User: The target is a bacterial DUF4242 domain-containing protein, possibly one domain of a longer chain: MPKFLTFHCEPEKTWEKLEEAYKQLAKETTAVWIRTYYQREKGRRICEWDAPSEESIIVIFKRMCITWEEILSVEEILPMRWR
The starting binder is an antibody Fv, given as heavy then light chain: VH: QVQLVQSGAEVKKPGSSVKVSCKASGGTSGRYDIGWVRQAPGQGLEWVGSVFVAANYVNYARKFQGRVTITADKSSNIAYMELTSLRFEDTAVYYCAREPDYLRGSRSSGGYRAFDVWGQGTTVTVSS VL: QSALTQPPSASGSPGQSVTISCTGTYNDVEDFQGVSWYQQHAGKVPKLMIFEDSKRPSGVPDRFSGSKSGNTASLTVSGLQAEDEADYYCSSLISPDGGRVFGGGTKLTVL

A model of the two together, with the target as the first chain:
Amino acid sequence: MPKFLTFHCEPEKTWEKLEEAYKQLAKETTAVWIRTYYQREKGRRICEWDAPSEESIIVIFKRMCITWEEILSVEEILPMRWR
Amino acid sequence: QVQLVQSGAEVKKPGSSVKVSCKASGGTSGRYDIGWVRQAPGQGLEWVGSVFVAANYVNYARKFQGRVTITADKSSNIAYMELTSLRFEDTAVYYCAREPDYLRGSRSSGGYRAFDVWGQGTTVTVSS
Amino acid sequence: QSALTQPPSASGSPGQSVTISCTGTYNDVEDFQGVSWYQQHAGKVPKLMIFEDSKRPSGVPDRFSGSKSGNTASLTVSGLQAEDEADYYCSSLISPDGGRVFGGGTKLTVL
Repeated sequence: MPKFLTFHCEPEKTWEKLEEAYKQLAKETTAVWIRTYYQREKGRRICEWDAPSEESIIVIFKRMCITWEEILSVEEILPMRWR
Repeated sequence: QVQLVQSGAEVKKPGSSVKVSCKASGGTSGRYDIGWVRQAPGQGLEWVGSVFVAANYVNYARKFQGRVTITADKSSNIAYMELTSLRFEDTAVYYCAREPDYLRGSRSSGGYRAFDVWGQGTTVTVSS
Repeated sequence: QSALTQPPSASGSPGQSVTISCTGTYNDVEDFQGVSWYQQHAGKVPKLMIFEDSKRPSGVPDRFSGSKSGNTASLTVSGLQAEDEADYYCSSLISPDGGRVFGGGTKLTVL
């Protein structure tokens, strides 16, 4: 399944609002949220997804009123490939 | 230059249906929504619903839920709005409008977009 | 019965500044997100003037400016000209269902 990174900057959003969004994101089955790296003090997030397409992620963001700066299609390179 | 061209005016009887088309042309290279906005005579703008064309994801205003169907054909760049069980108060100009994923001058490419291009409007008159 | 409240009218003399307000009244929602403003001359289609609270699309004069503070957005028209006489609508997303709403509109008269 293709892998994507989504980039967000929402400095005004509280943890309580984010936690509620994450509870709903964890239930999604078409585009699968894997993890988020969160820089709390600046409100920046990088979310990792396994999804059939970028559009499948965008539909989730539109349904949930989540904004994003960028969505990148990526390949994962792991050091274990050489171990 | 993106343009939205809508189908022509319609005169309908109460209880019937109307289907309005909206064709996007002229450099539609990005992803976008087509929104439907109506304006009754002497009244303000009222959102009916939108379709995210790339995924055919539709969101309807609650007022119209159950009476409206919005579809899009991404291969032809035509969106449709069908309103059923027409009433006299459905008499209005129905606009389609484009909401792109990206607007020039934006640093955010999603969630805070706006209708940057509007169709010419389709007058729907419901009368007996 | 819009969730966005605008004054029904506003007026100013040529060369002055006029500010039109748009106030959100969202039950159980925190966000008054991504406000856009539309100008509509009589008998014409709406035209986008401001998006993302304060940004102008290409071709919109810089005498049109937008701002937002809390649940109130404002459109300011400075250097008022006769052609600015029109109806003005604000719009925003309604969280959490992702719907859109327009304000009731403000008729701007140039005296």
Where does it sit on the target?

Reply: Mostly on a target helix carrying E54, E55, I58, V59, K62 and R63, with K17 on another helix and C65, T67, W68 and E69 close by. Acids, bases and a small greasy patch therefore lie side by side. Heavy F52 packs on E55, I58, V59 and K62; heavy R31 forms salt bridges with E54 and E55, heavy D33 with K62, and light E30 with K17. Every structure and binding result discussed here is computed by a model; none has been measured. Residues are numbered sequentially along each chain, and those marked heavy or light belong to the antibody.

User: Start with CDR-L3. What does light I94N + light G98A do?

Reply: Predicted binding is improved, so both substitutions enter the template. Light I94 only grazes target C65, and light N94 has no steady contact. Light A98 stays near K62, R63 and C65, just as the glycine does. Nearby, light L93 now packs on C65 while light S95 loses its packing there. Perhaps a greasy isoleucine earns little at this edge, but the two changes arrive together and can't be separated.

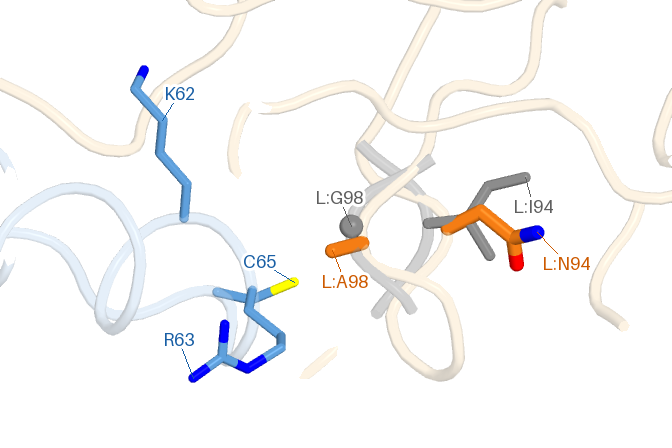
Light I94N and light G98A near target K62, R63 and C65, with old side chains gray, new ones orange and target residues blue. Here and below, any dashes link polar atoms that lie close in one sampled model; only those that persist from model to model count as bonds in the text.

User: Next, three heavy-chain changes, one in each CDR: D33N + F52L + G110I?

Reply: This mutant underperforms in silico by a wide margin, and the template stays as it is. In the template, heavy D33 pairs with target K62, heavy F52 covers E55, I58, V59 and K62, and the backbone of heavy G110 hydrogen-bonds to that of W68. The model gives no trustworthy placement for the mutant, so its new contacts can't be read. Asparagine does lack the charge that aspartate offers K62, which may contribute, but no single substitution can be blamed.

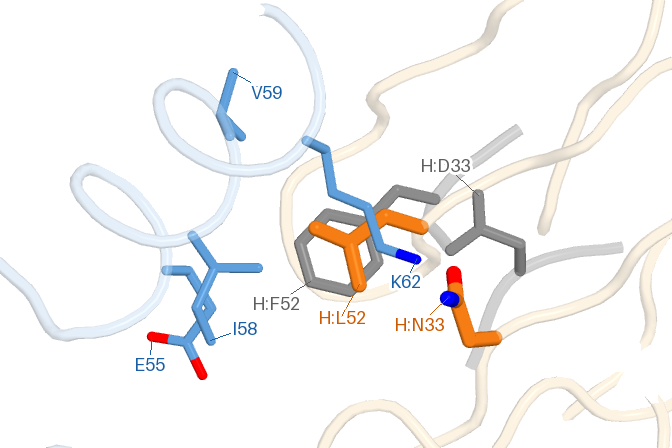
Heavy F52L and heavy D33N, drawn with target E55, I58, V59 and K62.

User: What about a flexible side chain at the same CDR-H2 position, heavy F52M, together with heavy S109G in CDR-H3?

Reply: There is a predicted loss, and neither substitution is kept. Heavy M52 still packs on target E55, I58 and K62 but no longer on V59. Heavy S109 packs on W68, and its side chain hydrogen-bonds to the backbone of E69; glycine, with no side chain, leaves only slight contact. Heavy R107 also loses its salt bridge with E69, and heavy Y112 its packing on T67. A likely reason is lost side-chain contact at both sites, in unknown shares.

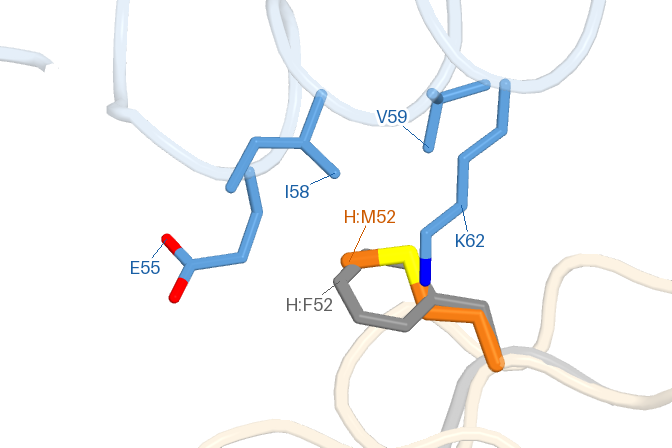
Heavy F52M, with target E55, I58, V59 and K62.

User: On the light chain, how does E30S in CDR-L1 + S95D in CDR-L3 fare?

Reply: Predicted binding is essentially unchanged, so the template keeps light E30 and light S95. Light E30 packs on target K17, whereas light S30 packs on E12 and K13 instead. Meanwhile light D95 forms a salt bridge with K17 and packs on C65, which light S95 only skims. It may be that one acid near the basic K17 stands in for another, leaving little net effect.

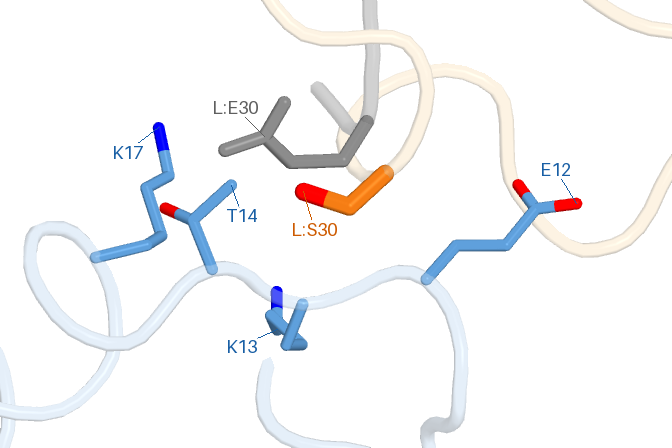
Light E30S beside target E12, K13, T14 and K17.

User: And heavy S108H in CDR-H3 with light Q33M in CDR-L1?

Reply: Here the mutant outperforms the template in silico, and both substitutions are carried forward. Heavy H108 touches target W68 and E69 as lightly as the serine does. Light Q33 has no steady contact, while light M33 reaches C65 and T67, though only lightly. Heavy R107 loses a salt bridge with E69, so the gain comes despite that. Methionine's less polar side chain may suit the spot better, but the contacts are too slight to explain the result firmly.

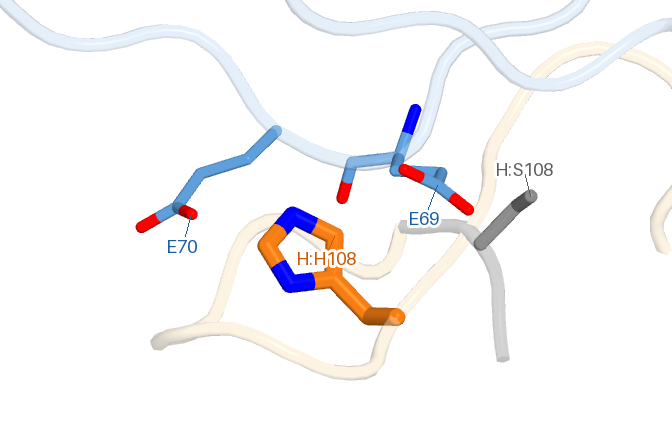
Heavy S108H near target E69 and E70, with the old binder laid onto the new pose.

User: Does lengthening an acid in CDR-H3, heavy D101E, along with light S95T + light P96V in CDR-L3, change anything?

Reply: It brings a predicted gain, and all three substitutions join the template. Heavy D101 packs on target W68; heavy E101 contacts W68 and I58 only loosely. The clearer change is light T95, which packs on C65 where the serine merely grazes it. Light position 96 has no steady contact before or after. Threonine's extra methyl group plausibly helps at C65, though the three changes are not tested apart.

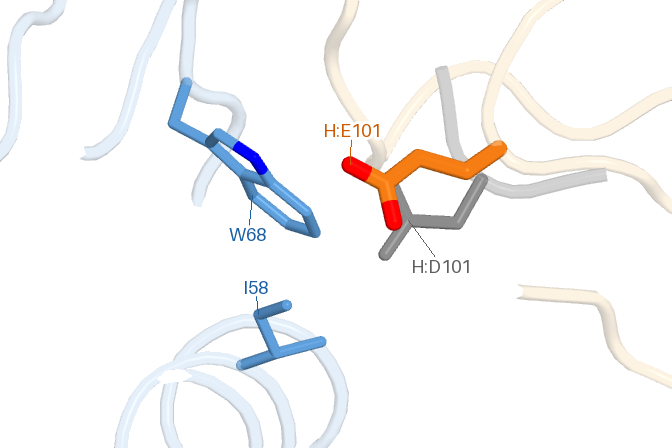
Heavy D101E, with target I58 and W68.

User: Heavy position 109 packs on an acid, target E69. Does a basic residue help there, as heavy S109R + light P57A?

Reply: Predicted binding is unchanged to any meaningful degree, so the template keeps heavy S109 and light P57. Heavy R109 still packs on E69, and its backbone hydrogen-bonds to that of W68. The side chain of heavy H108 also gains a hydrogen bond to the backbone of C9. Light position 57, in CDR-L2, has no steady contact with either residue. Arginine's charge is compatible with E69, yet no salt bridge forms, which may be why nothing is gained.

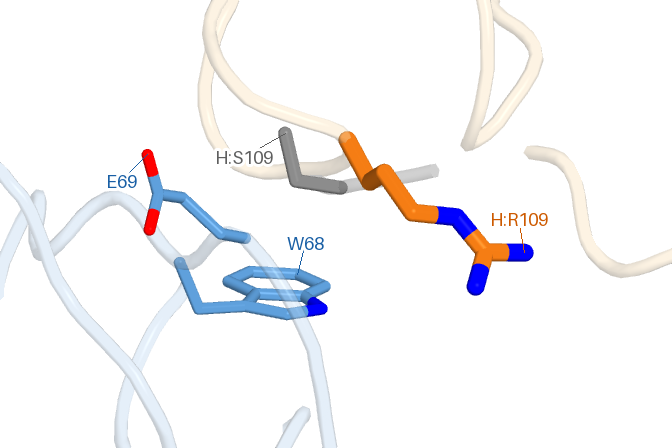
Heavy S109R at target W68 and E69.

User: Is it the same story when heavy S109R is paired with light G99S in CDR-L3 instead?

Reply: Yes, it roughly ties with the template, which again stays put. Heavy R109 repeats the pattern: packing on target E69 and a backbone hydrogen bond with W68. Light position 99 makes no steady contact as glycine or serine, and light A98 loses its packing on R63. The arginine appears tolerated rather than useful.

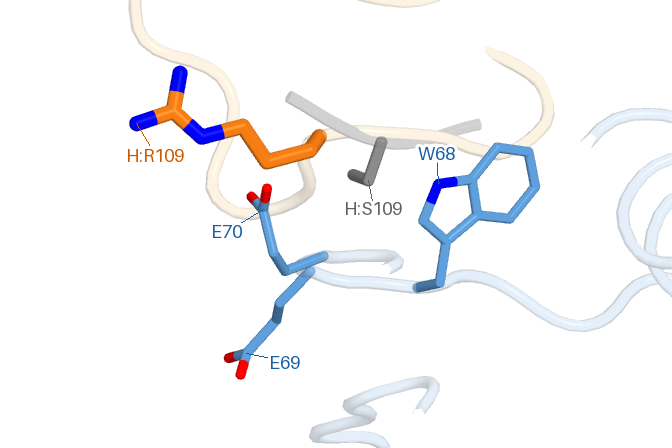
Heavy S109R, shown with target W68, E69 and E70.

User: Now a heavier rework of the heavy chain: F52L + Y57R, both in CDR-H2, + E101D in CDR-H3?

Reply: The predicted loss is large, and none of it is kept. Heavy L52 holds on to target K62 but gives up E55, I58 and V59. Heavy R57 still packs on V59, as the tyrosine does, and heavy D101 gains a salt bridge with K62 plus packing on W68. Those gains don't rescue the mutant. Leucine's smaller, non-aromatic side chain probably covers the helix less well, although the blame may be shared.

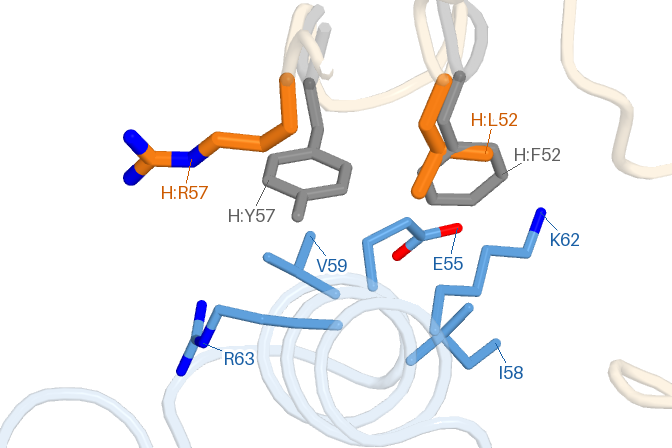
Heavy F52L and heavy Y57R against target E55, I58, V59, K62 and R63.

User: What if heavy F52L comes with heavy R107A in CDR-H3 instead?

Reply: Predicted binding is reduced, plainly though less drastically, and the template holds. Heavy L52 again packs only on target K62. Heavy R107 had just a light touch on E69, and alanine has none. On the light chain, D28 loses its packing on K17, E30 its hydrogen bond to T14, and D31 its salt bridge with K17. The shrunken contact at heavy position 52 is a reasonable suspect, but not an isolated one.

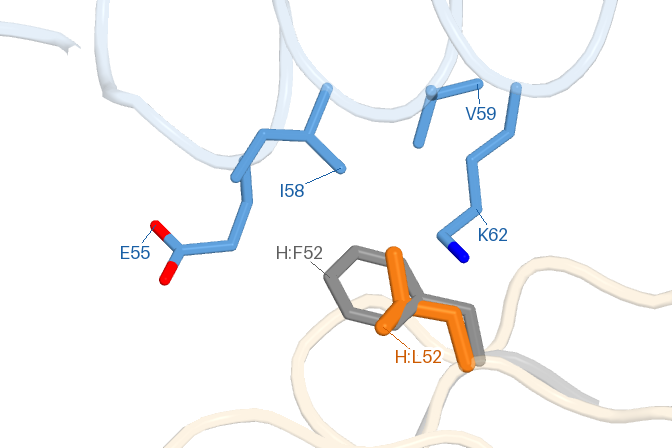
Heavy F52L over target E55, I58, V59 and K62.

User: Tyrosine keeps the aromatic ring. How does heavy F52Y do, with light N94S?

Reply: It underperforms in silico by a wide margin, so both template residues remain. Heavy Y52 packs on target E55, I58 and K62 but loses V59. Light N94 only skims C65, and light S94 has no steady contact. Heavy Y57 gains packing on R63, while heavy S109 loses E69, light D28 loses its packing on K17, and light E30 loses its hydrogen bond to T14. Tyrosine's added polar hydroxyl may fit poorly beside the greasy V59, but the size of the drop isn't fully explained.

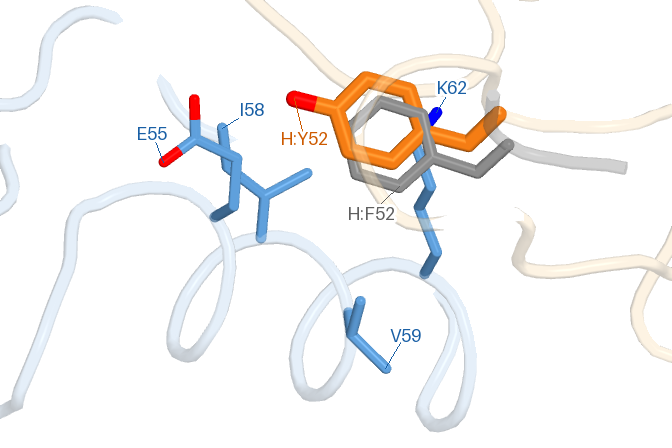
Heavy F52Y, with target E55, I58, V59 and K62 drawn.

User: And a small polar residue there, heavy F52S, with light M33V?

Reply: Another large predicted loss; the template is untouched. Heavy S52 exchanges all the packing on target E55, I58, V59 and K62 for one hydrogen bond to K62. Light V33 loses the slight contact that light M33 makes with C65 and T67, and heavy R31 no longer packs on E55. Serine is simply too small and polar to replace phenylalanine's greasy surface, which is the likeliest reading, with light M33V a possible contributor.

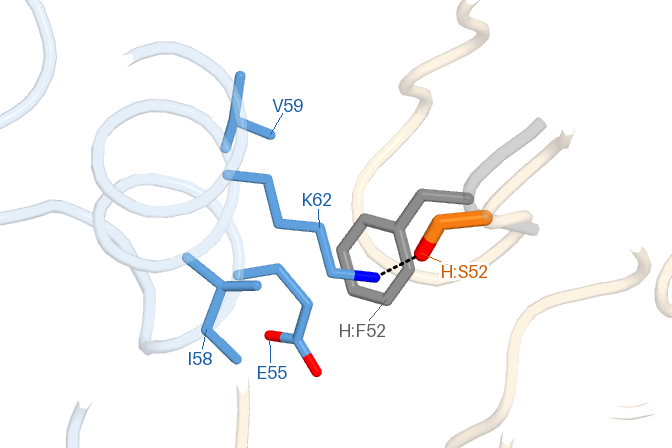
Heavy F52S above target E55, I58, V59 and K62.

User: Light D31 forms a salt bridge with target K17. What happens on reversing its charge, as light D31R + heavy S109R?

Reply: Surprisingly little: predicted binding is about level, and the template keeps both of its residues. The salt bridge to K17 disappears, as expected when two basic residues face each other. Light D28 also loses its packing on K17, light E30 its hydrogen bond to T14, and light A98 its packing on R63. Heavy R109 still packs on E69. The contacts don't explain why so many losses cost so little; the light chain's hold on K17 may be worth less than it looks.

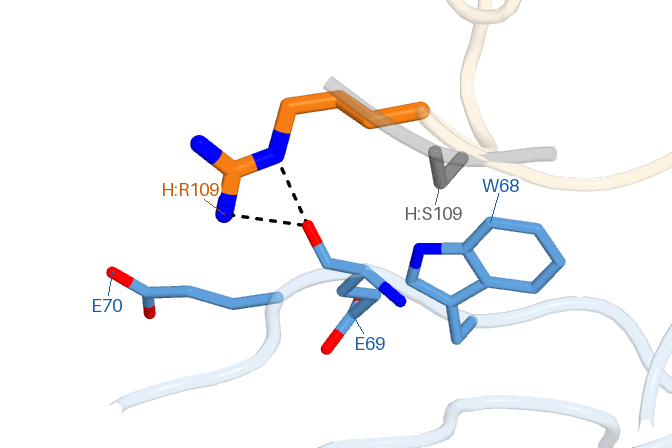
Heavy S109R, drawn with target W68, E69 and E70.

User: Back to the heavy chain: R31F in CDR-H1 + Y57F in CDR-H2 + S109D in CDR-H3?

Reply: Predicted binding is reduced sharply, and the template stands. Heavy F31 still packs on target E54, E55 and I58 but can't form the arginine's salt bridges with the two acids. Heavy F57 actually adds packing on K62 and R63. Heavy D109 leaves E69 for a faint contact with W68, and heavy R104 picks up a salt bridge with E55. Losing a positive charge opposite E54 and E55 is a plausible cause, but three substitutions move together.

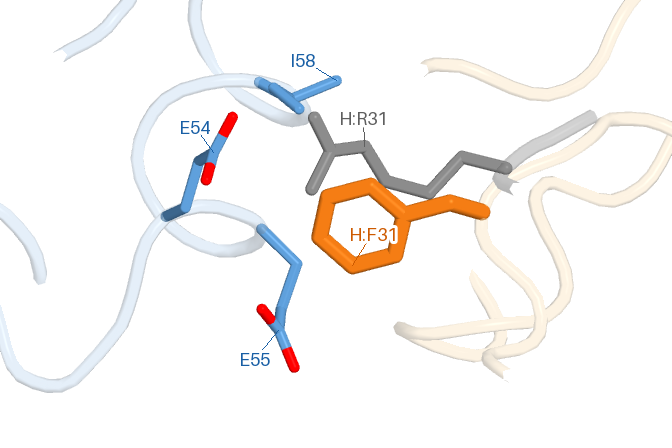
Heavy R31F facing target E54, E55 and I58.

User: Then heavy R31T + heavy Y57W, with light D28L in CDR-L1?

Reply: This mutant also falls far behind the template in silico, so nothing is carried forward. Heavy T31 has no steady contact, so both the salt bridges to target E54 and E55 and the packing on E55 and I58 are gone. Heavy W57 broadens its packing from V59 to K62 and R63. Light L28 drops the aspartate's salt bridge with K17, and light E30 loses its hydrogen bond to T14. Uncharged replacements for charged residues likely hurt here, and the wider tryptophan contact doesn't compensate.

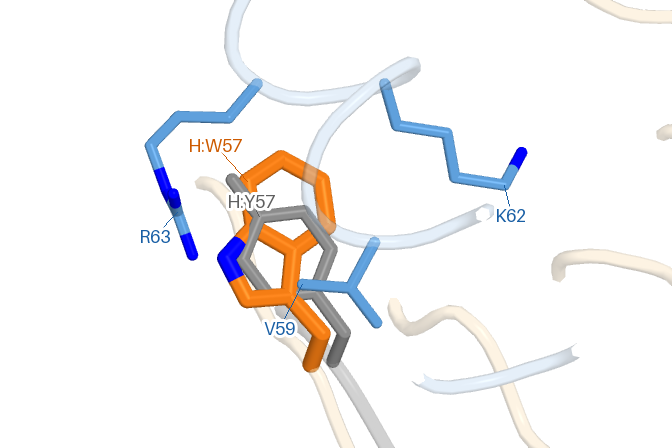
Heavy Y57W near target V59, K62 and R63.

User: So which design comes out on top?

Reply: The template set by heavy D101E + light S95T + light P96V, which also carries light I94N, light G98A, heavy S108H and light Q33M. Its predicted gain over the starting antibody is large. Its sequence, heavy then light: VH: QVQLVQSGAEVKKPGSSVKVSCKASGGTSGRYDIGWVRQAPGQGLEWVGSVFVAANYVNYARKFQGRVTITADKSSNIAYMELTSLRFEDTAVYYCAREPEYLRGSRHSGGYRAFDVWGQGTTVTVSS VL: QSALTQPPSASGSPGQSVTISCTGTYNDVEDFMGVSWYQQHAGKVPKLMIFEDSKRPSGVPDRFSGSKSGNTASLTVSGLQAEDEADYYCSSLNTVDAGRVFGGGTKLTVL

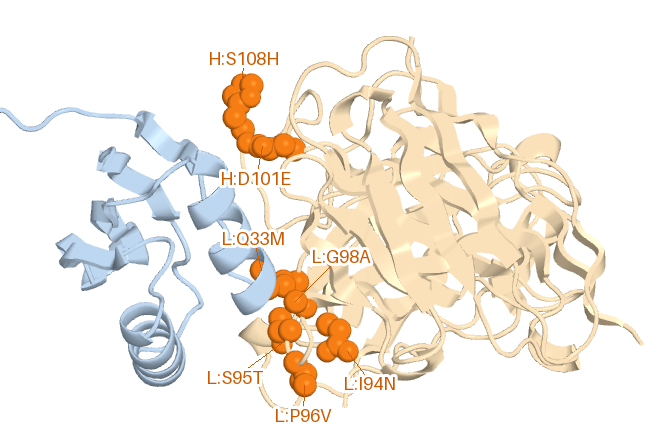
The whole complex, with target pale blue, binder pale orange and the side chains that differ from the start as orange spheres.

User: What does this target want from a binder?

Reply: The predictions favor keeping phenylalanine at heavy position 52, against target E55, I58, V59 and K62. Leucine, methionine, tyrosine and serine all do worse there, and wherever the pose can be read, the packing on V59 is lost. Each came with a partner, but the pattern repeats.

They also favor a positive charge at heavy position 31, facing E54 and E55. Phenylalanine and threonine both accompany large losses, though heavy position 57 changes each time too. At 57, tyrosine remains the safe choice: arginine, phenylalanine and tryptophan all sit in poor mutants, even when they add contacts. Heavy D33 suits the basic K62, but its only test is muddied by two other changes.

At heavy position 109, serine and arginine are interchangeable in the predictions, while glycine and aspartate appear only in losing combinations. Around K17, acids at light positions 28, 30 and 31 make sensible partners, yet swaps at 30 and 31 are tolerated.

The improvements come from modest changes around the edge: light N94, T95, V96 and A98 in CDR-L3, light M33, and heavy H108 and E101. They arrive in groups, so their individual worth is unknown. The safest course is to leave the heavy-chain core alone, avoid shrinking or adding polarity at heavy F52, avoid removing the charge at heavy R31, and explore the light-chain rim. More contacts alone do not promise better predicted binding.